The starting design was an 80-residue minibinder of three helices, modelled against an alpha/beta hydrolase from Chloroflexota.

Target sequence: MATLVLVHGTTAGGWVWNHIRQRLRNAGHEVYTPTLTGLGERVHLLSREVGLNTHVMDIVNVLRYEDLRNVILVGHSYAGMVITGVADQAPDRIRKLIYFDAAVPETGESMLDLVPAEVRQDTERRVQLEGEGWLIPVMRGPNDVPAKNTPHPWKSWVDPLMLQNSATRQLPCTYIRFSADKQPGAYFQLAMEKSWRRAQMWGWKLYEVETVHQILPDPEPKAAVLLDLVASMV

Starting binder sequence: MTELERLTREYQANPSPELDRAIVRIIADIEAAFERQANEIWASSARGGGPGIVKYSADEWALLTAVSDARIEVNRGRRR

Structure prediction before any mutation:
Amino acid sequence: MATLVLVHGTTAGGWVWNHIRQRLRNAGHEVYTPTLTGLGERVHLLSREVGLNTHVMDIVNVLRYEDLRNVILVGHSYAGMVITGVADQAPDRIRKLIYFDAAVPETGESMLDLVPAEVRQDTERRVQLEGEGWLIPVMRGPNDVPAKNTPHPWKSWVDPLMLQNSATRQLPCTYIRFSADKQPGAYFQLAMEKSWRRAQMWGWKLYEVETVHQILPDPEPKAAVLLDLVASMV
Amino acid sequence: MTELERLTREYQANPSPELDRAIVRIIADIEAAFERQANEIWASSARGGGPGIVKYSADEWALLTAVSDARIEVNRGRRR
């Protein structure tokens, strides 16, 4: 039996994990799928002040108040920023980090520093035109399921992550790349390529899974790789 | 149909402690084999023997699906 905390990315919520959580729980694992402040069923808490550290502390407090130890901490997409910050704050509670097609930051970097210029420019434009200067609007791509998506606080992408302990170098880290939707002209799907190269350069344990970036449309291969990882010593 | 799939179907029809133990042992053997393969891929990369990326083949994907299904069925039977 393992304990997992699954952290969602931009505009999503804990609800994206529902199928994967059910598969993991049915296999006998303890699974938490918290929703970050201002997102999903917590959209009523959204404000201009919600930023990256708000989300880091959301998860630190889940670990503290649920009294969790030996946690497998999984971050999807934007949540690579979040889980890296959590590892810096509470490394003694974490068994390993899993970057689930996710951002891989160094200290001083923001999400904006990690995405390609095309993604940055398009996102900045949409924040101004549709997000009132402070919200990332819901994505409308071919793999998006917008029924429960909510606008995302722009501050969380702009805030730099400040690290004291370089926790990613001290904890076992695995990077899982989703490859099925990564083709020319799909620059949002290529947003994590800098992070993927960094994970390779850092000698992390690497997986590639033929699935799409978004969690909800194709959950089965995502559940399967997590089940394999939690069963093994790797 | 693999032995794991056959035993899983037999367990679904008639759960028993004997079938539980047999299925769990096969799962453990498969998972150990996957772990050895992954470790060799990563270790080989350190020696310049490839990119060090674990990718599941179609057959490996099918086997992982069967392991996941078997774990779910055994866990369901233990709850009853």

The binder's loop between helices 2 and 3 ran along a target strand, where binder V54 formed backbone hydrogen bonds with target L206 and E208. Helix 2 reached this strand through W42 and also met the target's C-terminal end. Helix 3 lay across the target helices bearing D228 and R23. All structures and changes in binding described here came from computation, and none was measured. Each candidate was compared with the reference, the best design up to that point.

## Candidate 1: Y56F

Binder Y56, in the loop, rested against target Y207 and V225 and hydrogen-bonded to D228. Replacing it with phenylalanine was predicted to stabilize the complex. F56 kept the contact with Y207 but lost the other interactions. The ring therefore seemed to matter more than the hydroxyl, perhaps because a partly buried polar group costs more to strip of water than its hydrogen bond returns. This candidate became the reference.

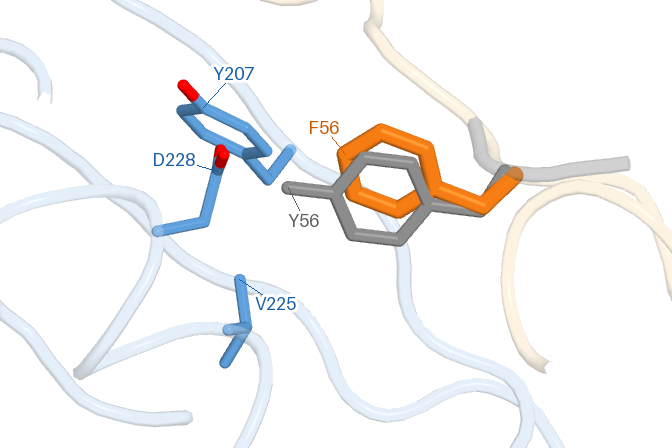
Y56F near target Y207, V225 and D228, with the old side chain in gray, the new one in orange and target residues in blue. Only one of the repeated predictions is pictured each time, with dashes for its possible hydrogen bonds; some don't hold up in repeat predictions, and the text doesn't count them.

## Candidate 2: W42F and I53Y

Binder W42, in helix 2, lay against target K205 and Y207 and hydrogen-bonded to the L206 backbone. Binder I53, in the loop, touched target W196, L206, Y207 and E208. Predicted affinity fell sharply with the two substitutions, and the binder could not be placed reliably. Phenylalanine lacks the indole NH that donates tryptophan's hydrogen bond, and tyrosine may have been too bulky for the isoleucine site. Either could have been responsible, and neither was kept.

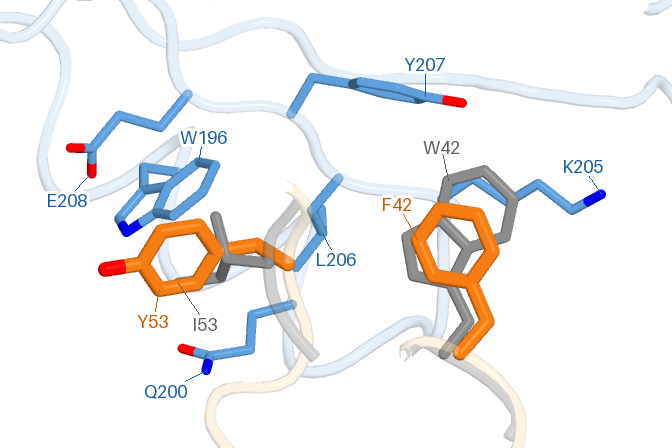
I53Y and W42F beside target W196, Q200 and K205 through E208.

## Candidate 3: E31A and S68T

Binder E31, in helix 2, contacted target A231, while binder S68, in helix 3, hydrogen-bonded to target R23. The predicted effect of the pair was positive. A31 only grazed A231, T68 traded the hydrogen bond for contact with target L227, and binder N75 gained contact with target A27. Removing a charge beside a nonpolar residue and adding a methyl group near a leucine were both plausible benefits, but their shares could not be separated. Both substitutions entered the reference.

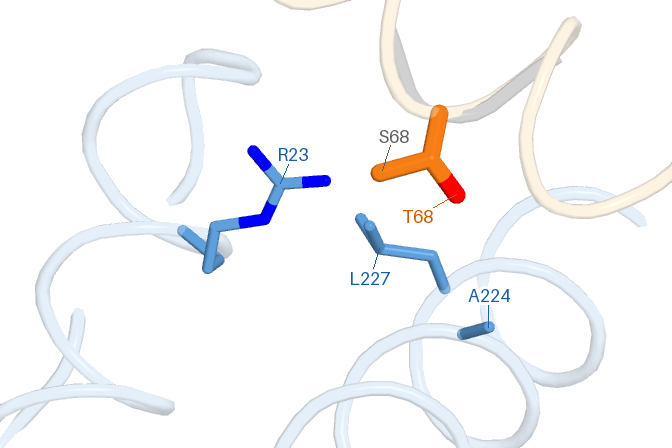
S68T with target R23, A224 and L227.

## Candidate 4: E5Q and N75V

Binder E5, in helix 1, had no persistent contact with the target. Binder N75, in helix 3, touched target N26 and A27 and hydrogen-bonded to the N26 backbone. Predicted affinity was essentially unchanged. Q5 stayed off the interface, and V75 lay against target N26, A27 and G28 without the hydrogen bond. Nonpolar contact may have made up for the lost polar one. The reference stayed as it was.

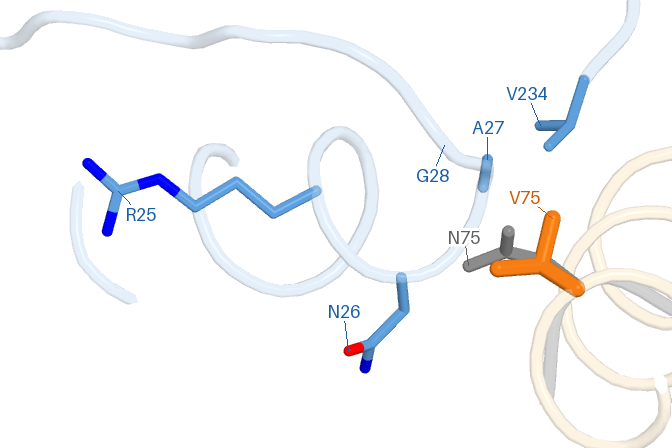
N75V among target R25, N26, A27, G28 and V234.

## Candidate 5: E35D and K55G

In the reference, E35 of helix 2 touched target S232, and K55 of the binder loop lay against target E208 in a salt bridge. These substitutions were predicted to destabilize the complex severely, and no dependable binding arrangement emerged. Glycine removed the charged partner of E208 and probably loosened the segment that paired with the target strand, while aspartate shortened the reach at position 35. The cause could not be assigned to either alone, and the candidate was dropped.

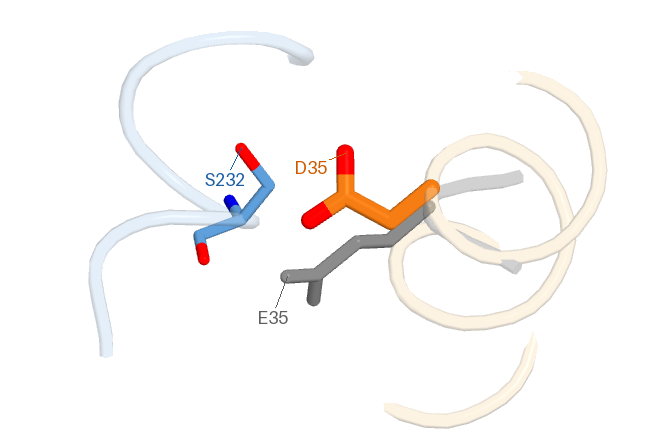
E35D near target S232, with the variant laid onto the earlier design's pose.

## Candidate 6: Q37R and N75V

Binder Q37, in helix 2, made no lasting target contact, and binder N75 still held target N26 and A27, with its hydrogen bond to the N26 backbone. With this pairing, predicted affinity increased greatly. R37 stayed clear of the target, and V75 touched only target G28.

The interface also changed elsewhere. Binder F34 gained target L229, and binder E35 left S232 to lie against M233 and hydrogen-bond to the V234 backbone. Binder W61 and L64 lost target P221 and D228, respectively. A better seating of helix 2 may have produced the gain, but the contacts at the substituted positions did not explain it. N75V had been neutral alongside E5Q, which hinted at a role for Q37R or the combination, though neither was tested alone. Both were carried forward.

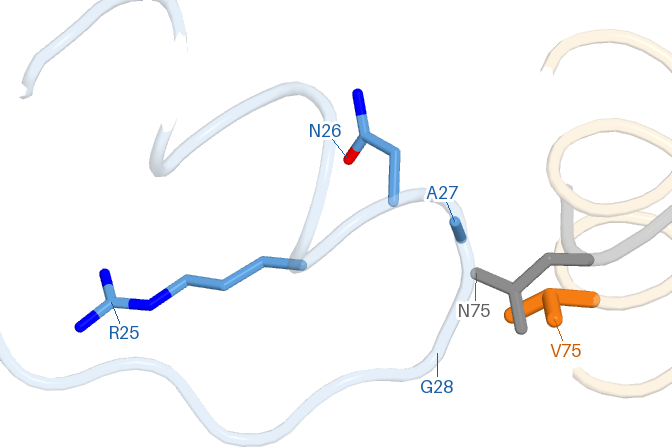
N75V beside target R25, N26, A27 and G28.

## Candidate 7: L64F

Binder L64, in helix 3, now sat against target L229. Phenylalanine here was expected to reduce affinity substantially. F64 met target A224 and D228 instead. Binder F56 gained target V225 and binder W61 gained P221 and A224, but F34 lost L229 and E35 lost M233 and V234. The rigid ring probably could not occupy the leucine's space without altering how the helices met. L64 was retained.

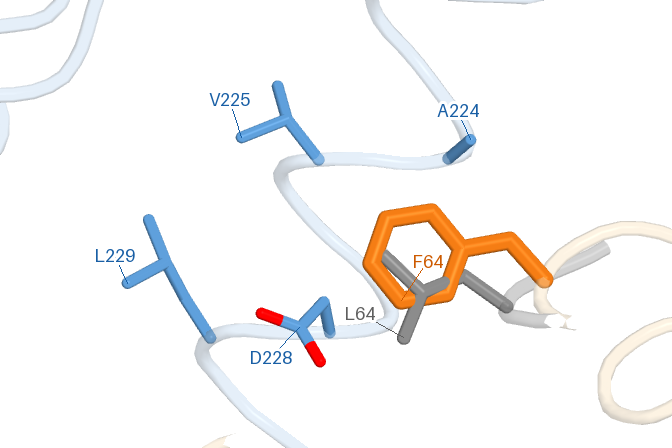
L64F with target A224, V225, D228 and L229.

## Candidate 8: A38G and I53R

Binder A38, in helix 2, lightly brushed target Y207 and M233, and binder I53 occupied its site among target W196, L206, Y207 and E208. The predicted effect was strongly negative, with no trustworthy placement of the binder. Arginine brought a long, charged side chain to a largely nonpolar site, and glycine tends to weaken helices. Either or both may have done the damage, and the reference stood.

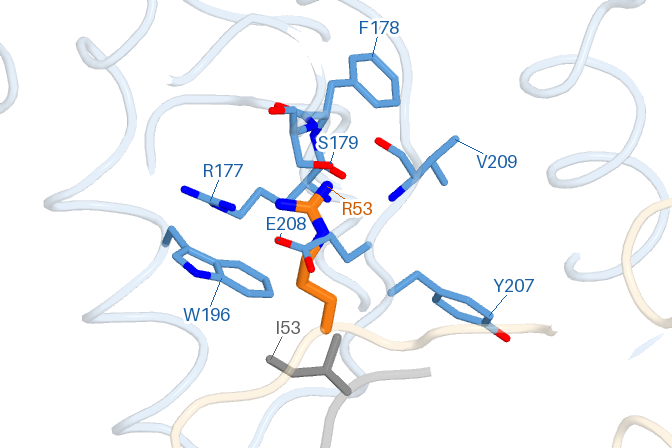
I53R laid onto the earlier design's pose, with target R177, F178, S179, W196, Y207, E208 and V209.

## Candidate 9: P51I

Binder P51, in the loop, rested on target Q200. Predicted affinity decreased with isoleucine in its place. I51 still touched Q200, and binder W61, L64 and T68 gained target P221, D228 and L227, respectively. However, binder F34 and E35 lost their hold on target L229, M233 and V234. Since the local contact survived, proline's value may have lain in restraining the loop backbone. The substitution was not adopted.

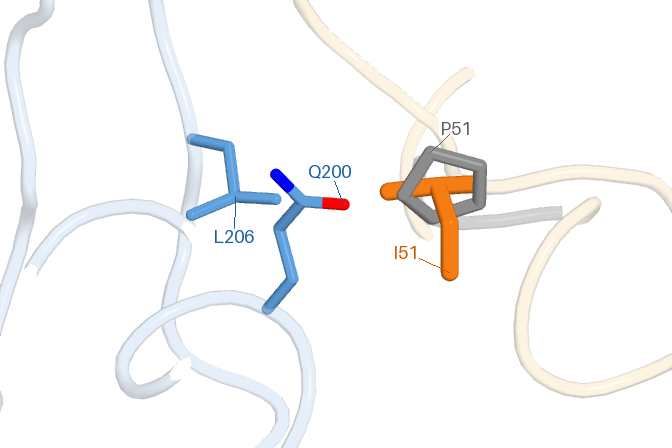
P51I next to target Q200 and L206.

## Candidate 10: I53T and D69L

Binder I53 contacted target W196 and the strand from L206 to E208, and binder D69, in helix 3, formed a salt bridge with target R23. Predicted affinity dropped steeply, and the binder shifted on the target. T53 kept the same neighbours, whereas L69 had no regular target contact. Binder P51 gained target G203 and binder W61 gained A224, while the F34 and E35 contacts disappeared. The missing salt bridge was a plausible cause, but so was the smaller, more polar side chain at 53. Neither substitution was kept.

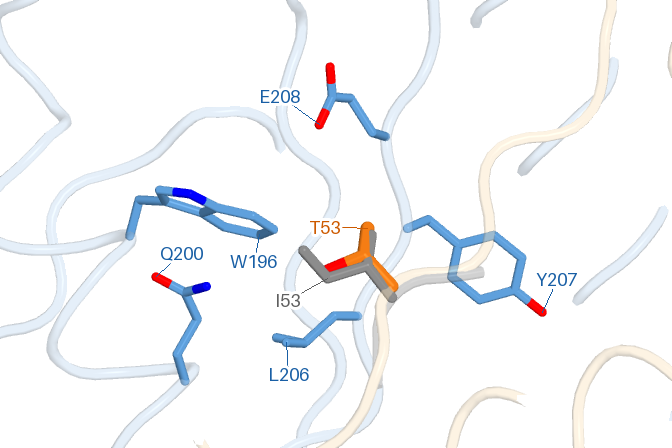
I53T with target W196, Q200, L206, Y207 and E208.

## Candidate 11: E35R and I72T

Binder E35 touched target M233 and hydrogen-bonded to the V234 backbone, while binder I72, in helix 3, covered target N26 and A27. The pair was predicted to destabilize the complex markedly, and the binder moved. R35 only skimmed target D228, L229 and S232, and T72 hydrogen-bonded to target R23. Binder F34, F56 and W61 lost target L229, L226 and K222, respectively. The charge reversal, the reduced nonpolar surface at 72, or both may have unseated the helices. The candidate was set aside.

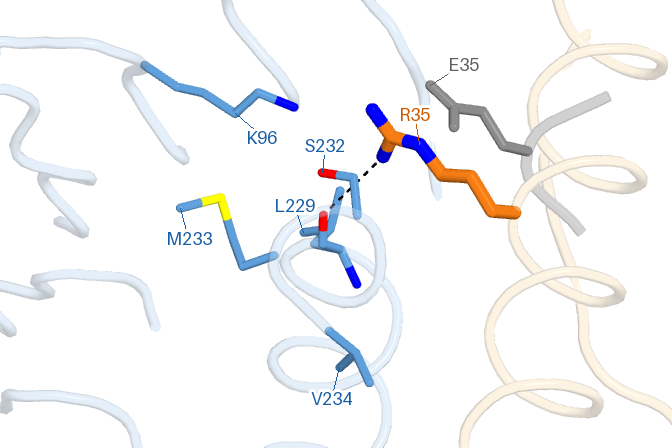
E35R with target K96, L229, S232, M233 and V234.

## Candidate 12: W42Y and V54Y

Binder W42 lay against target K205 and Y207 and hydrogen-bonded to the L206 backbone. Binder V54 touched target Y207 and paired through its backbone with L206 and E208. A large fall in affinity was predicted, and the modelled binder found no convincing position. Tyrosine at 42 probably could not reproduce the indole's hydrogen-bond geometry, and a second ring at 54 may have crowded the strand pairing. Their effects were not separable, and both were discarded.

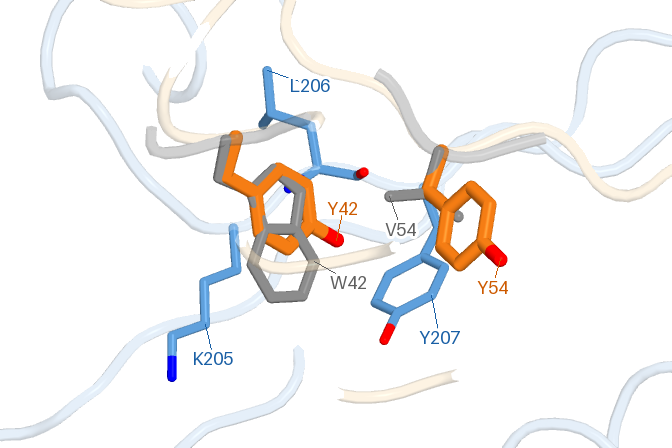
V54Y and W42Y laid onto the earlier design's pose, beside target K205, L206 and Y207.

## Candidate 13: L64I

Binder L64, the helix 3 partner of target L229, was exchanged for its isomer. Predicted affinity fell by a wide margin. Like F64, I64 contacted target A224 and D228. Binder W61 and T68 gained contacts along the same target helix, but those of F34 and E35 were lost. With both a larger and an equally sized nonpolar residue faring poorly, the position appeared to depend on leucine's particular shape. The reference was unchanged.

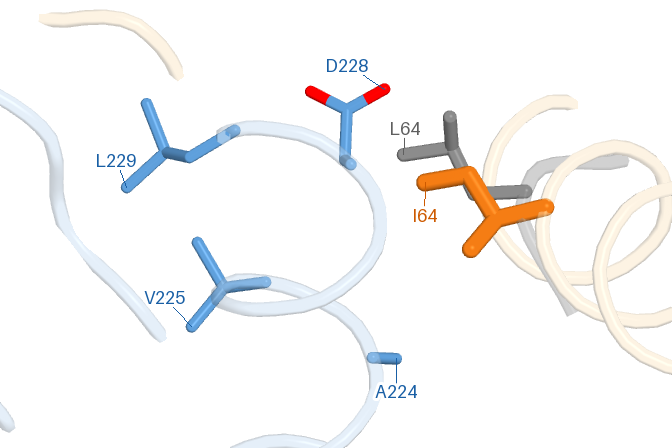
L64I with target A224, V225, D228 and L229.

## Candidate 14: R71Q

Binder R71, in helix 3, touched target A27 and formed a salt bridge with target D228. Glutamine was expected to reduce affinity. Q71 made only glancing contact with target A27 and L227. Binder E35 moved from target M233 and V234 back to S232, F34 lost L229, and W61 gained P221 and A224. The shorter, neutral side chain could not form the salt bridge, which probably accounted for the decline. R71 was retained.

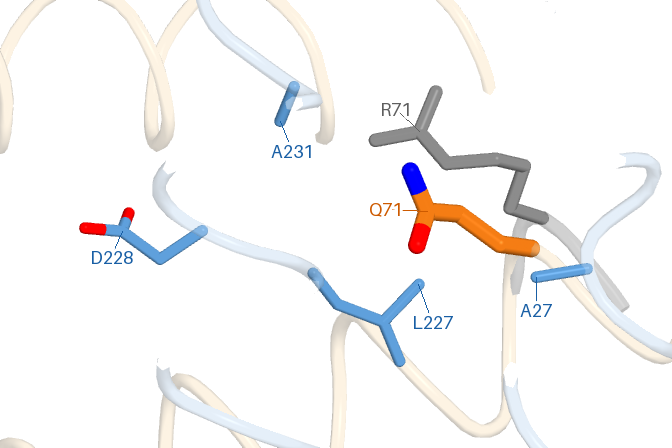
R71Q with target A27, L227, D228 and A231.

## Candidate 15: T65I

Binder T65, in helix 3, made only slight contact with target V225. The predicted effect of isoleucine was neutral. I65 settled against target P221 and V225, and binder T68 also reached V225. The site evidently had room for more nonpolar bulk, but the added contacts brought no clear benefit, and the substitution was not carried forward.

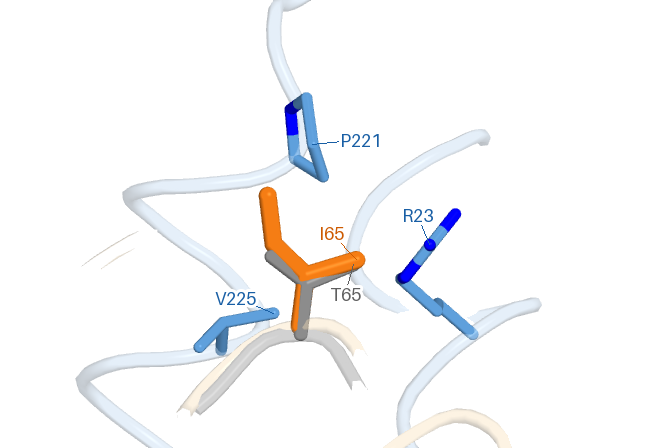
T65I with target R23, P221 and V225.

## Candidate 16: I53Y and V54S

Binder I53 sat among target W196, L206, Y207 and E208, and its neighbour V54 touched Y207 and paired with the target backbone. Predicted affinity decreased drastically, and no reliable complex was obtained. Serine can form the same backbone hydrogen bonds, but it favors an extended strand less than valine does and offers little nonpolar surface. Tyrosine at 53 may also have been too large. Neither was isolated, and neither was kept.

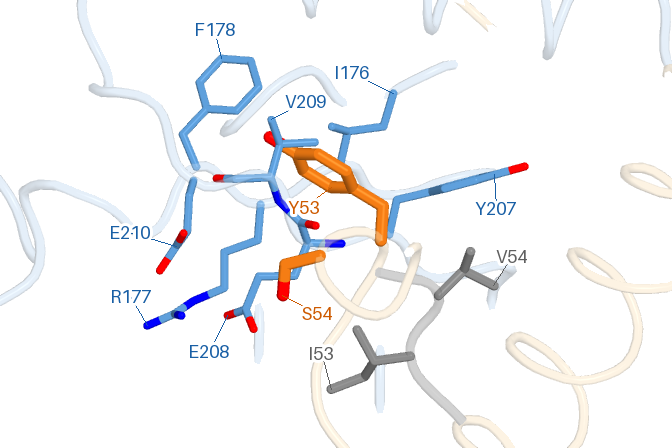
I53Y and V54S laid onto the earlier design's pose, with target I176 through F178 and Y207 through E210.

## The resulting design

The best design overall was candidate 6, which carried E31A, Q37R, Y56F, S68T and N75V. Its predicted affinity was far above that of the starting design, and its interface was modelled with confidence.

Final binder sequence: MTELERLTREYQANPSPELDRAIVRIIADIAAAFERRANEIWASSARGGGPGIVKFSADEWALLTAVTDARIEVVRGRRR

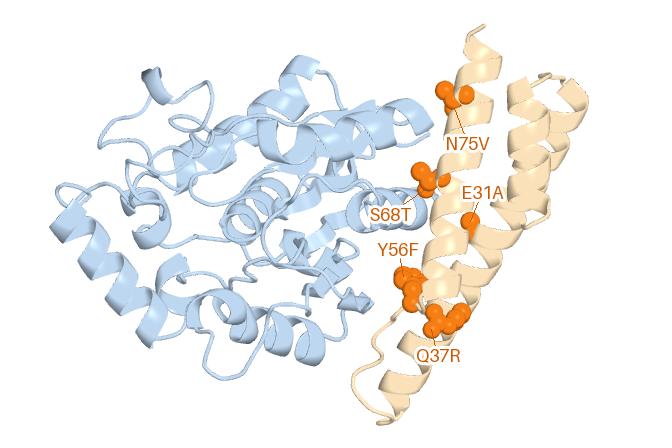
The whole final complex, with the target in pale blue, the binder in pale orange and side chains that differ from the start as orange spheres.

## What the predictions favored

Along the target strand from K205 to V209, the predictions favored a backbone-paired binder loop with compact, branched, nonpolar residues at 53 and 54. These were flanked by proline at 51, lysine at 55 facing target E208, and tryptophan at 42 bonding to the L206 backbone. Every candidate that altered 42, 53, 54 or 55 fared much worse, although each carried two substitutions.

On the target's C-terminal helix, the favored arrangement placed binder F56 against L226 as well as strand residue Y207, with phenylalanine preferred to tyrosine. Binder W61 covered target K222, V225 and L226, and binder L64 and F34 met target L229. Binder E35 held target M233 and V234, contacts that vanished in most of the poorer later candidates that could still be placed.

Polar partners completed the interface, with binder R71 and T68 facing target D228 and binder D69 facing target R23. Nonpolar I72 and V75 covered target N26 through G28. The predictions argued against phenylalanine or isoleucine at 64, isoleucine at 51 and glutamine at 71. Less directly, they also discouraged bulky or polar replacements at 53 and 54 and the removal of the other salt bridges. Extra contact alone, as at 65, did not raise predicted affinity.